Mutating an antibody Fv against a Helotiales nicotinamidase

The surface that this antibody covered on a nicotinamidase from Helotiales consisted mostly of loops, with short helical stretches and part of a strand. It offered acidic side chains, exposed backbone and small nonpolar patches.

Target sequence, possibly one domain of the enzyme: MASSNFKPALIIVDLQEDFCPPNGSLAVPNGRTIIPTVNKLLTLPFALKIATKDWHPADHISFASNHANKKPYVDFTTIVNPANASETYETRLWPDHCIQNTPGAELVKELEVEKVDKIVEKGMRKE

Starting Fv: VH: QVQLVQSGAEVKKPGASVKVSCKASGYSFKRLNLHWVRQAPGQRPEWMGWILGHNGNTKYSQKFQDRVNLTRDTSASTVFMELINLRFEDTAIYYCIRVDWDDPWGQGTLVTVSS VL: EIVLTQSPLSLPVTLGQPASISCRSSQDLLRSNGNTYFNWFQQRPGQSPRRLIYKVSNRDSGVPDRFSGSGSGTDFTLRISRVEAEDIGVYYCMQIHELPLTFGQGTRLEIK

Backbone model:
Amino acid sequence: MASSNFKPALIIVDLQEDFCPPNGSLAVPNGRTIIPTVNKLLTLPFALKIATKDWHPADHISFASNHANKKPYVDFTTIVNPANASETYETRLWPDHCIQNTPGAELVKELEVEKVDKIVEKGMRKE
Amino acid sequence: QVQLVQSGAEVKKPGASVKVSCKASGYSFKRLNLHWVRQAPGQRPEWMGWILGHNGNTKYSQKFQDRVNLTRDTSASTVFMELINLRFEDTAIYYCIRVDWDDPWGQGTLVTVSS
Amino acid sequence: EIVLTQSPLSLPVTLGQPASISCRSSQDLLRSNGNTYFNWFQQRPGQSPRRLIYKVSNRDSGVPDRFSGSGSGTDFTLRISRVEAEDIGVYYCMQIHELPLTFGQGTRLEIK
């Protein structure tokens, strides 16, 4: 079925322990149920297979605990565009999650990571 | 099960450098977040830095950042720790550690700096 | 940086008796997600360190149930309910709350 000119990519977005039950700090109900399907997709001849992951320092600006009198899920904070200091934008605040060097930041144990071509960390800076 | 096997003991003179290897097996090198720690005699263990297996990104402790370099060889599933401009106080056992799941340690590499 | 202070540094114990090792953190290690990233390690003579307890009180697979961890905030304890000859070695506490990662000084457990 595959055409020699068709070059699909597979992007696995933030399939991490903190987003999955039973122990994830931001667990999505039934979040692990997609893993068998993702592993099956990894066997297909995609031209590129990428997994992204949140990888935050403990002082990350998106954590509500780093702001006085701010609550997760409902409050926002202002961040400065690192490329242009005169530009700012709002971001929602969250509970601590995907903290560097914790199990919650790891791609789920069941993921067949050897079939993934690249892993891309994001959110590694305070801001 | 994860195993971290380090290179053997080294004896070095002050001013030289040392390169300690840590080979990982039983776990995907792409998942490795590998830390280096040393313990000098009579001292508490000290964290030196970490390296990510899949892309080679590093972070160093402020104390060691000018003298330590962490590198990897993905084909050999091996990480290297190089410490330059050795001093007598660098005499220690150097360990690699995977942090997060079950925190396995390498067996340790004794580096002795003596004239 | 976070300082971990162990006591005692030397702990001679009679076989079959309990042992208790304390570790105090210079700052509260509780995160807003409810986790405390604080571990205990054992190093037997001639061997690499081995993790015993993670996140304060969770025993690793294969660790005998005579080992237990407890504590919160800044004060943590490792207990051995009945010391056996194989328990000889040095015990370290460690925090992963923030960089730099830091350790206690170690507690050397010896049989009287």
């Amino acid at each position: 079925m595959a055409s020699s000119n068709f070059k699909p990519a597979l992007i696995i977005v933030d399939l991490q322990e903190d987003f999955c039950p039973p122990n994830g700090s931001l667990a999505v109900p039934n979040g692990r149920t997609i893993i068998p399907t993702v592993n099956k997709l990894l066997t297909l001849p995609f031209a590129l297979k990428i997994a992204t992951k949140d990888w935050h320092p403990a002082d990350h600006i998106s954590f509500a605990s780093n702001h006085a009198n701010k609550k997760p899920y409902v409050d926002f904070t202002t961040i400065v565009n690192p490329a242009n200091a005169s530009e700012t934008y709002e971001t929602r605040l969250w509970p601590d999650h995907c903290i560097q060097n914790t199990p919650g930041a790891e791609l789920v144990k069941e993921l067949e990571v050897e079939k993934v071509d690249k892993i891309v960390e994001k959110g590694m800076r305070k801001e | 099960q994860v195993q971290l096997v380090q290179s053997g003991a080294e004896v070095k003179k002050p001013g030289a450098s040392v390169k300690v290897s840590c080979k990982a097996s039983g776990y995907s090198f792409k998942r490795l977040n590998l830390h280096w720690v040393r313990q000098a005699p009579g001292q508490r263990p000290e964290w030196m830095g970490w390296i990510l297996g899949h892309n080679g990104n590093t972070k160093y402790s402020q104390k060691f950042q000018d003298r330590v370099n962490l590198t990897r060889d993905t084909s050999a599933s091996t990480v290297f720790m190089e410490l330059i401009n050795l001093r007598f106080e660098d005499t220690a056992i150097y360990y690699c550690i995977r942090v997060d799941w079950d925190d396995p340690w390498g067996q340790g590499t004794l580096v002795t700096v003596s004239s | 940086e976070i300082v971990l202070t162990q006591s005692p540094l030397s702990l001679p114990v009679t076989l079959g008796q309990p042992a208790s090792i304390s570790c105090r953190s210079s700052q509260d290690l509780l995160r807003s997600n409810g986790n405390t990233y604080f571990n205990w390690f054992q190093q037997r003579p001639g061997q690499s360190p081995r993790r015993l307890i993670y996140k304060v009180s969770n025993r690793d697979s294969g660790v005998p149930d005579r080992f237990s961890g407890s504590g919160s905030g800044t004060d943590f304890t490792l207990r051995i309910s009945r010391v056996e000859a194989e328990d000889i070695g040095v015990y370290y506490c460690m925090q992963i709350h923030e960089l730099p990662l830091t350790f206690g000084q170690g507690t050397r457990l010896e049989i009287k």

Binder residues carry H: for the heavy chain or L: for the light chain, target residues have no prefix, and numbering is sequential along each chain. All structures and binding outcomes were computational predictions, and none was measured.

At the start, H:R31 hydrogen-bonded to the backbone of L107, V108 and L111, H:N33 and H:H35 bonded to N101, and L:R31 formed a salt bridge with D96. Each candidate was made from, and compared with, the best design so far, called the incumbent.

1. L:L101->P ranked worse, and the starting design stayed. The leucine had made no steady target contact, and the proline variant could not be placed reliably on the target. The contacts did not explain the loss.

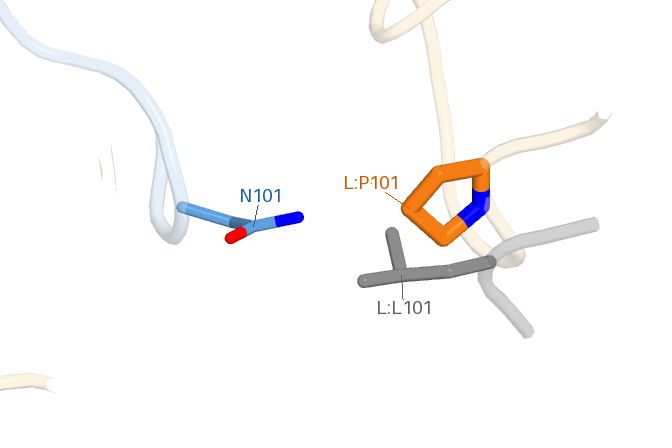
L:L101->P near target N101, with the old side chain gray, the new one orange and target residues blue. In every panel, a dashed line is a polar contact in that particular model; the description keeps to bonds found in a majority of the models.

2. H:D100->F/L:E98->R improved the modelled interface and became the incumbent. The aspartate had only grazed P103 and E106, whereas phenylalanine lay against N101, T102 and P103. Arginine replaced an unengaged glutamate, touching D59 and hydrogen-bonding to N66. Both mutations removed negative charge near target acids, a plausible benefit, but their contributions could not be separated here.

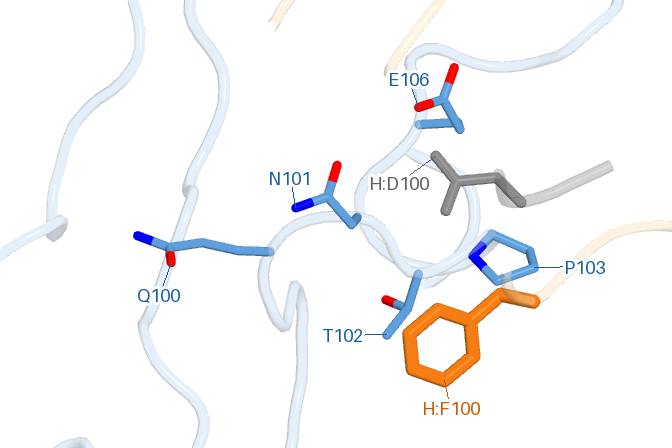
H:D100->F with target Q100, N101, T102, P103 and E106.

3. H:H35->N ranked about level with the incumbent and was not kept. The histidine by now scarcely reached N101, while asparagine hydrogen-bonded to it. A new hydrogen bond may merely repay the cost of removing water from its partners.

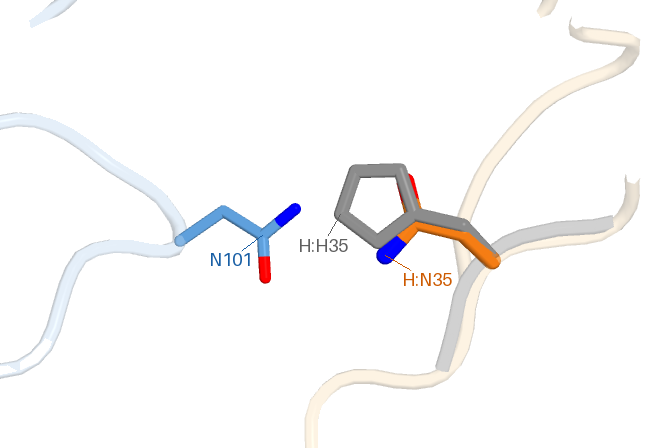
H:H35->N beside target N101.

4. L:N33->F was superior by the score and was carried forward. Asparagine had rested against D96, whereas phenylalanine settled among A64, S65, P72 and P95. Alanine and proline present nonpolar surfaces, which probably suited the broad aromatic ring.

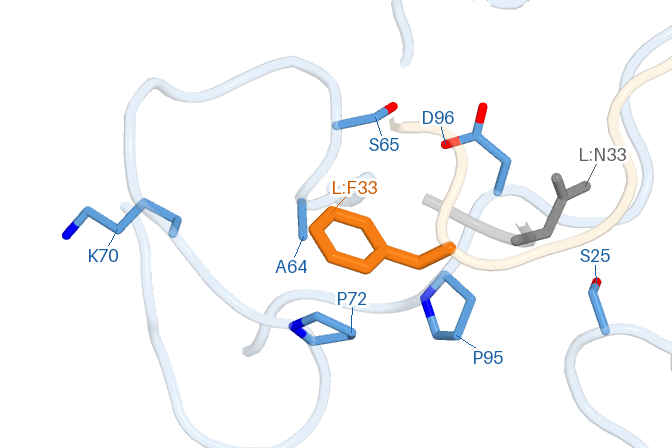
L:N33->F with target S25, A64, S65, K70, P72, P95 and D96.

5. With H:H35->E, the modelled interface deteriorated sharply, so histidine stayed. In this incumbent it both touched and hydrogen-bonded to N101. Glutamate kept the bond, but the binder shifted and H:W101 lost contact with E17. Since neutral asparagine had been tolerated, the added negative charge was a likely cause.

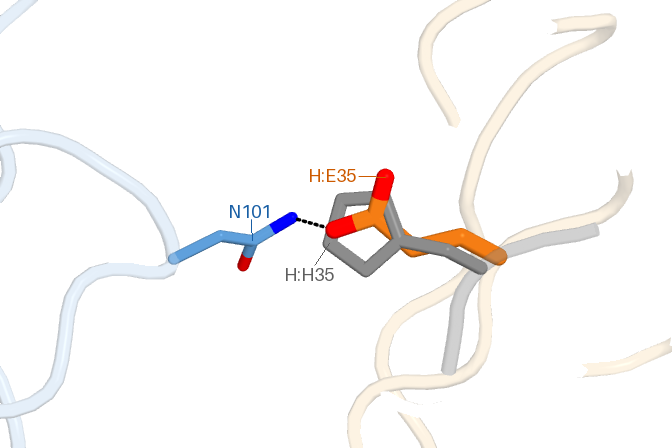
H:H35->E beside target N101.

6. The candidate H:F100->I/L:F33->L ranked worse and was set aside. Isoleucine touched N101, T102, P103 and E106, where the incumbent's phenylalanine touched only E106. Leucine, however, met S25 instead of the patch formed by A64, S65, P72 and P95. Losing that patch may have outweighed any gain, although neither mutation was tested alone.

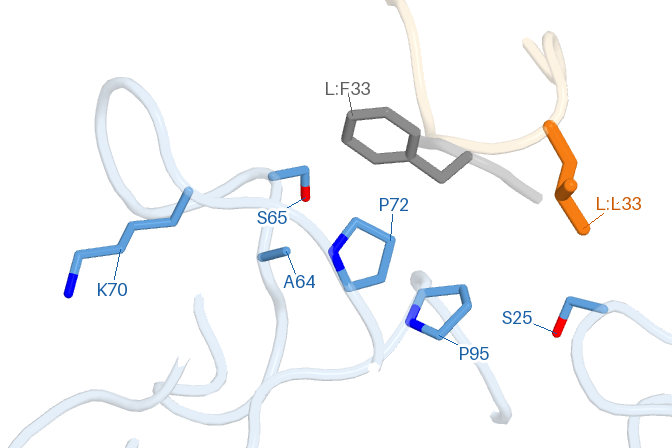
L:F33->L with target S25, A64, S65, K70, P72 and P95.

7. H:R31->Y was far inferior by the score and was rejected. Arginine had lain against V113 and hydrogen-bonded to the backbone of L107, V108 and L111. With tyrosine, no dependable binding arrangement emerged. A guanidinium group can donate to several backbone carbonyls at once, which a single hydroxyl presumably could not reproduce.

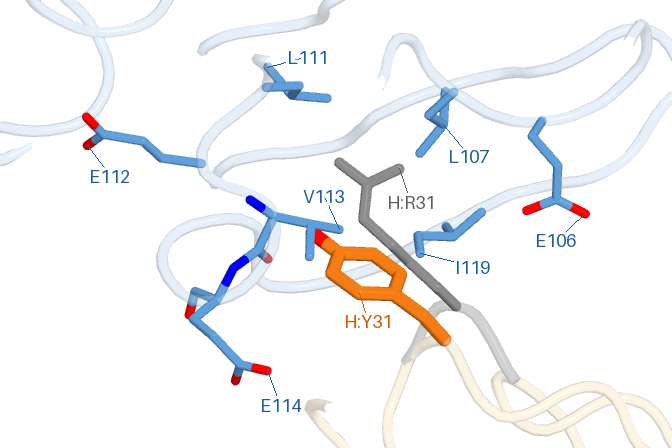
H:R31->Y, overlaid on the earlier pose, with target residues including L107, L111 and V113.

8. The reversion L:R98->E ranked far worse, and arginine was retained. It had contacted A58 and hydrogen-bonded to N66, whereas the glutamate variant's placement was uncertain. This isolated one mutation from candidate 2 and showed that it mattered in the current design. Repulsion between glutamate and nearby D59 may have contributed.

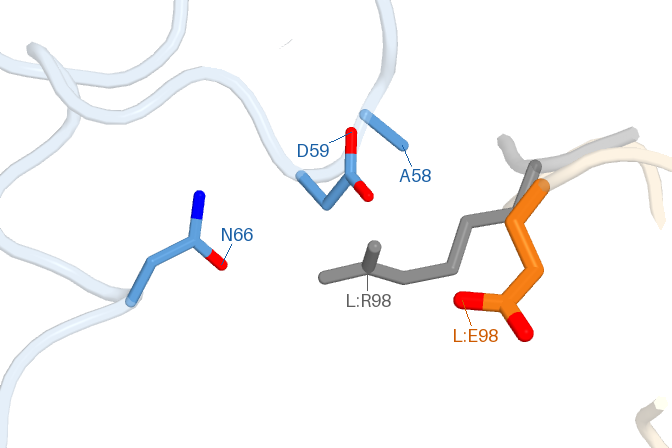
L:R98->E with target A58, D59 and N66.

9. L:I96->A ranked better, giving a new incumbent. Isoleucine had only brushed N101, T102 and P103, and alanine made no steady contact. Elsewhere, H:K30 gained contact with V113, while H:R98 lost a salt bridge to E106. Trimming the side chain may have eased the fit, but the contacts gave no clear explanation.

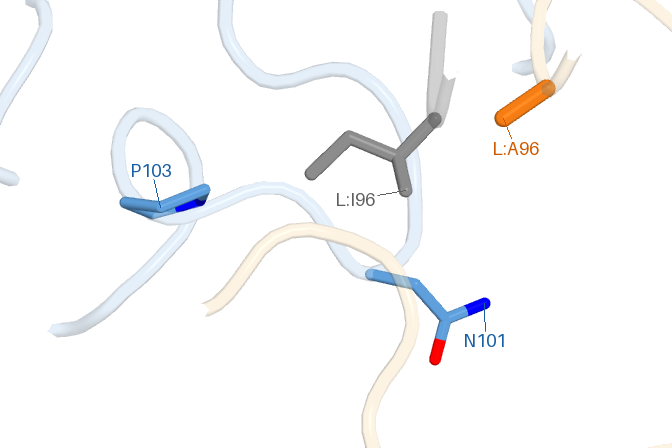
L:I96->A near target N101 and P103.

10. With H:F29->H/L:L101->P, the modelled interface improved, and both mutations were kept. Neither position touched the target steadily before or after, though H:V99 now rested against N101, suggesting an indirect effect. The same proline had ranked worse in candidate 1, so either its partner mutation or the changed background could have made the difference.

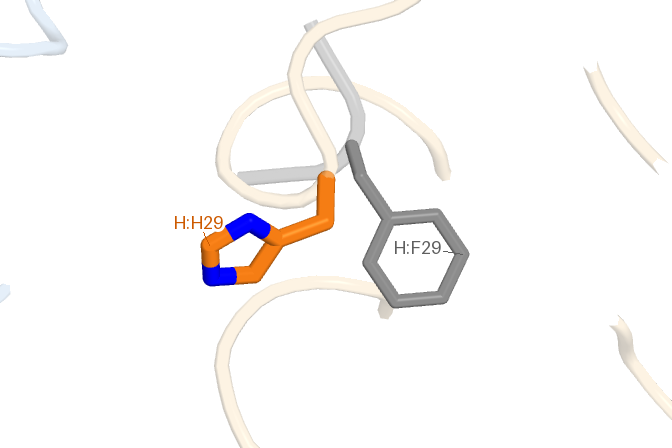
H:F29->H, with no target residue close enough to be drawn.

11. H:R31->I/L:Y37->I ranked far worse, leaving the incumbent in place. Arginine had supplied its backbone hydrogen bonds, while tyrosine had covered T102 and P103 and bonded to the backbone of G104. The candidate had no reliable position on the target. Isoleucine side chains cannot form such bonds, and either loss could have been responsible.

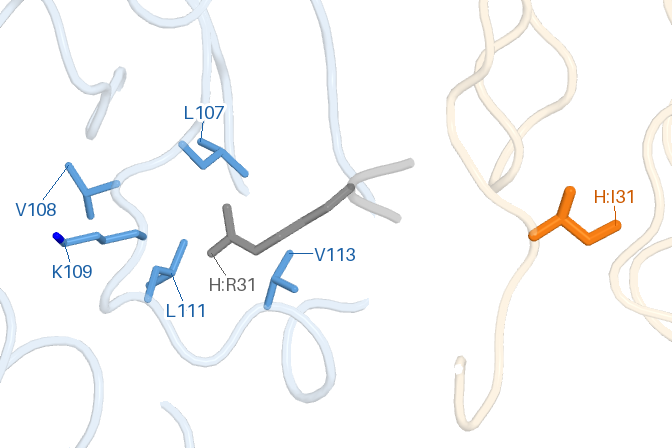
H:R31->I, overlaid on the earlier pose, with target L107, V108, K109, L111 and V113.

12. The double reversion L:F33->N/L:R98->E was greatly inferior by the score and was discarded. It removed the ring lying against A64, P72 and P95, along with the arginine reaching A58 and N66. No convincing complex was predicted, consistent with the separate results of candidates 4 and 8.

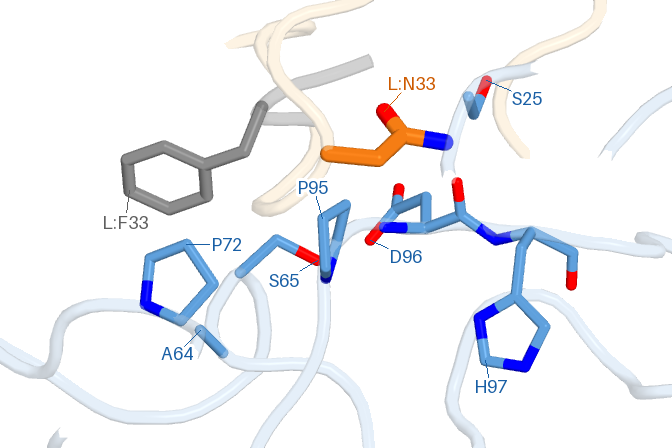
L:F33->N, overlaid on the earlier pose, with target residues including A64, P72 and P95.

13. H:N33->D/H:F100->L made the modelled interface deteriorate markedly and was not adopted. Asparagine had hydrogen-bonded to N101, whereas aspartate placed a negative charge close to E106. Leucine kept the phenylalanine's contacts with T102 and P103 but lost E106. Charge repulsion was a plausible cause, though the smaller side chain at H:100 may also have mattered.

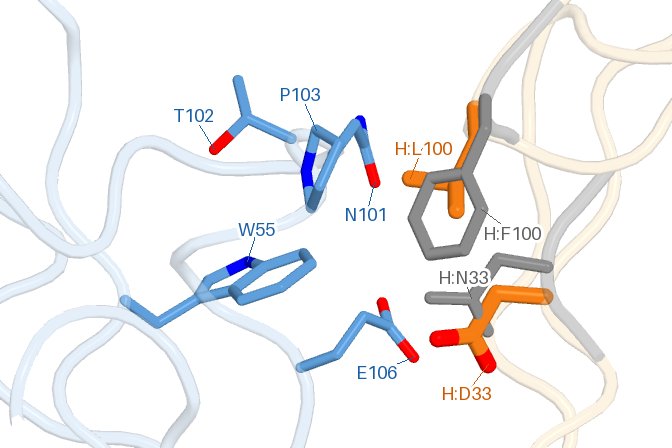
H:N33->D/H:F100->L with target W55, N101, T102, P103 and E106.

14. H:L52->F/L:F33->N ranked far worse, and the incumbent stood. H:L52 had rested against W55, and L:F33 against A64, P72 and P95. The candidate could not be positioned with confidence. Loss of the light-chain ring probably contributed, while the effect of enlarging H:52 remained unresolved.

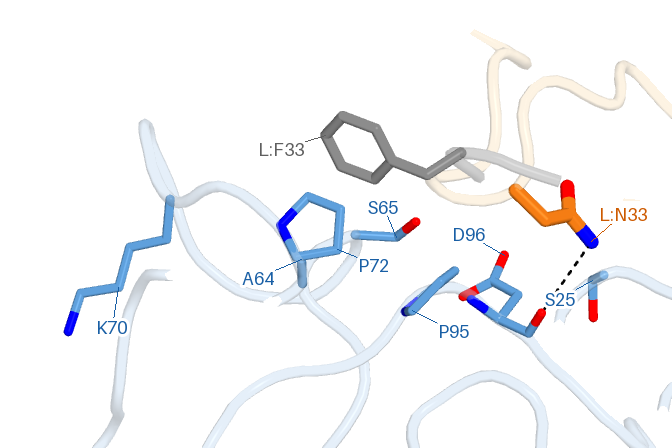
L:F33->N with target S25, A64, S65, K70, P72, P95 and D96.

The best design overall was candidate 10, which ranked far better than the start and had a confidently predicted interface. It carried H:F29->H/H:D100->F/L:N33->F/L:I96->A/L:E98->R/L:L101->P.

Final Fv: VH: QVQLVQSGAEVKKPGASVKVSCKASGYSHKRLNLHWVRQAPGQRPEWMGWILGHNGNTKYSQKFQDRVNLTRDTSASTVFMELINLRFEDTAIYYCIRVFWDDPWGQGTLVTVSS VL: EIVLTQSPLSLPVTLGQPASISCRSSQDLLRSFGNTYFNWFQQRPGQSPRRLIYKVSNRDSGVPDRFSGSGSGTDFTLRISRVEAEDIGVYYCMQAHRLPPTFGQGTRLEIK

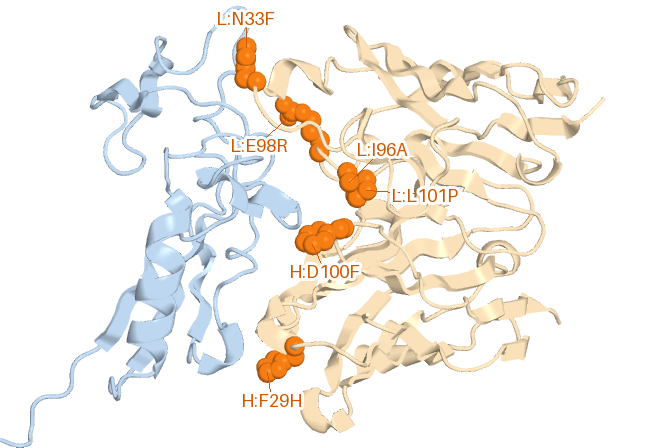
The whole final complex, with the target pale blue, the binder pale orange and side chains that differ from the start as orange spheres.

Against this target, the predictions most clearly favored arginine at H:31 to bond with the backbone of L107, V108 and L111, phenylalanine at L:33 to cover A64, P72 and P95, and arginine at L:98 to reach A58 and N66. Along N101 to E106, they favored a design with neutral, polar H:N33 and aromatic H:F100 and L:Y37, although these positions were changed only in paired mutations. A small side chain was preferred at L:96, and either histidine or asparagine served at H:35. The predictions argued against replacing the H:31 arginine or the L:33 ring, and against acidic side chains at H:35, L:98 and probably H:33, facing a surface that already carried negative charge.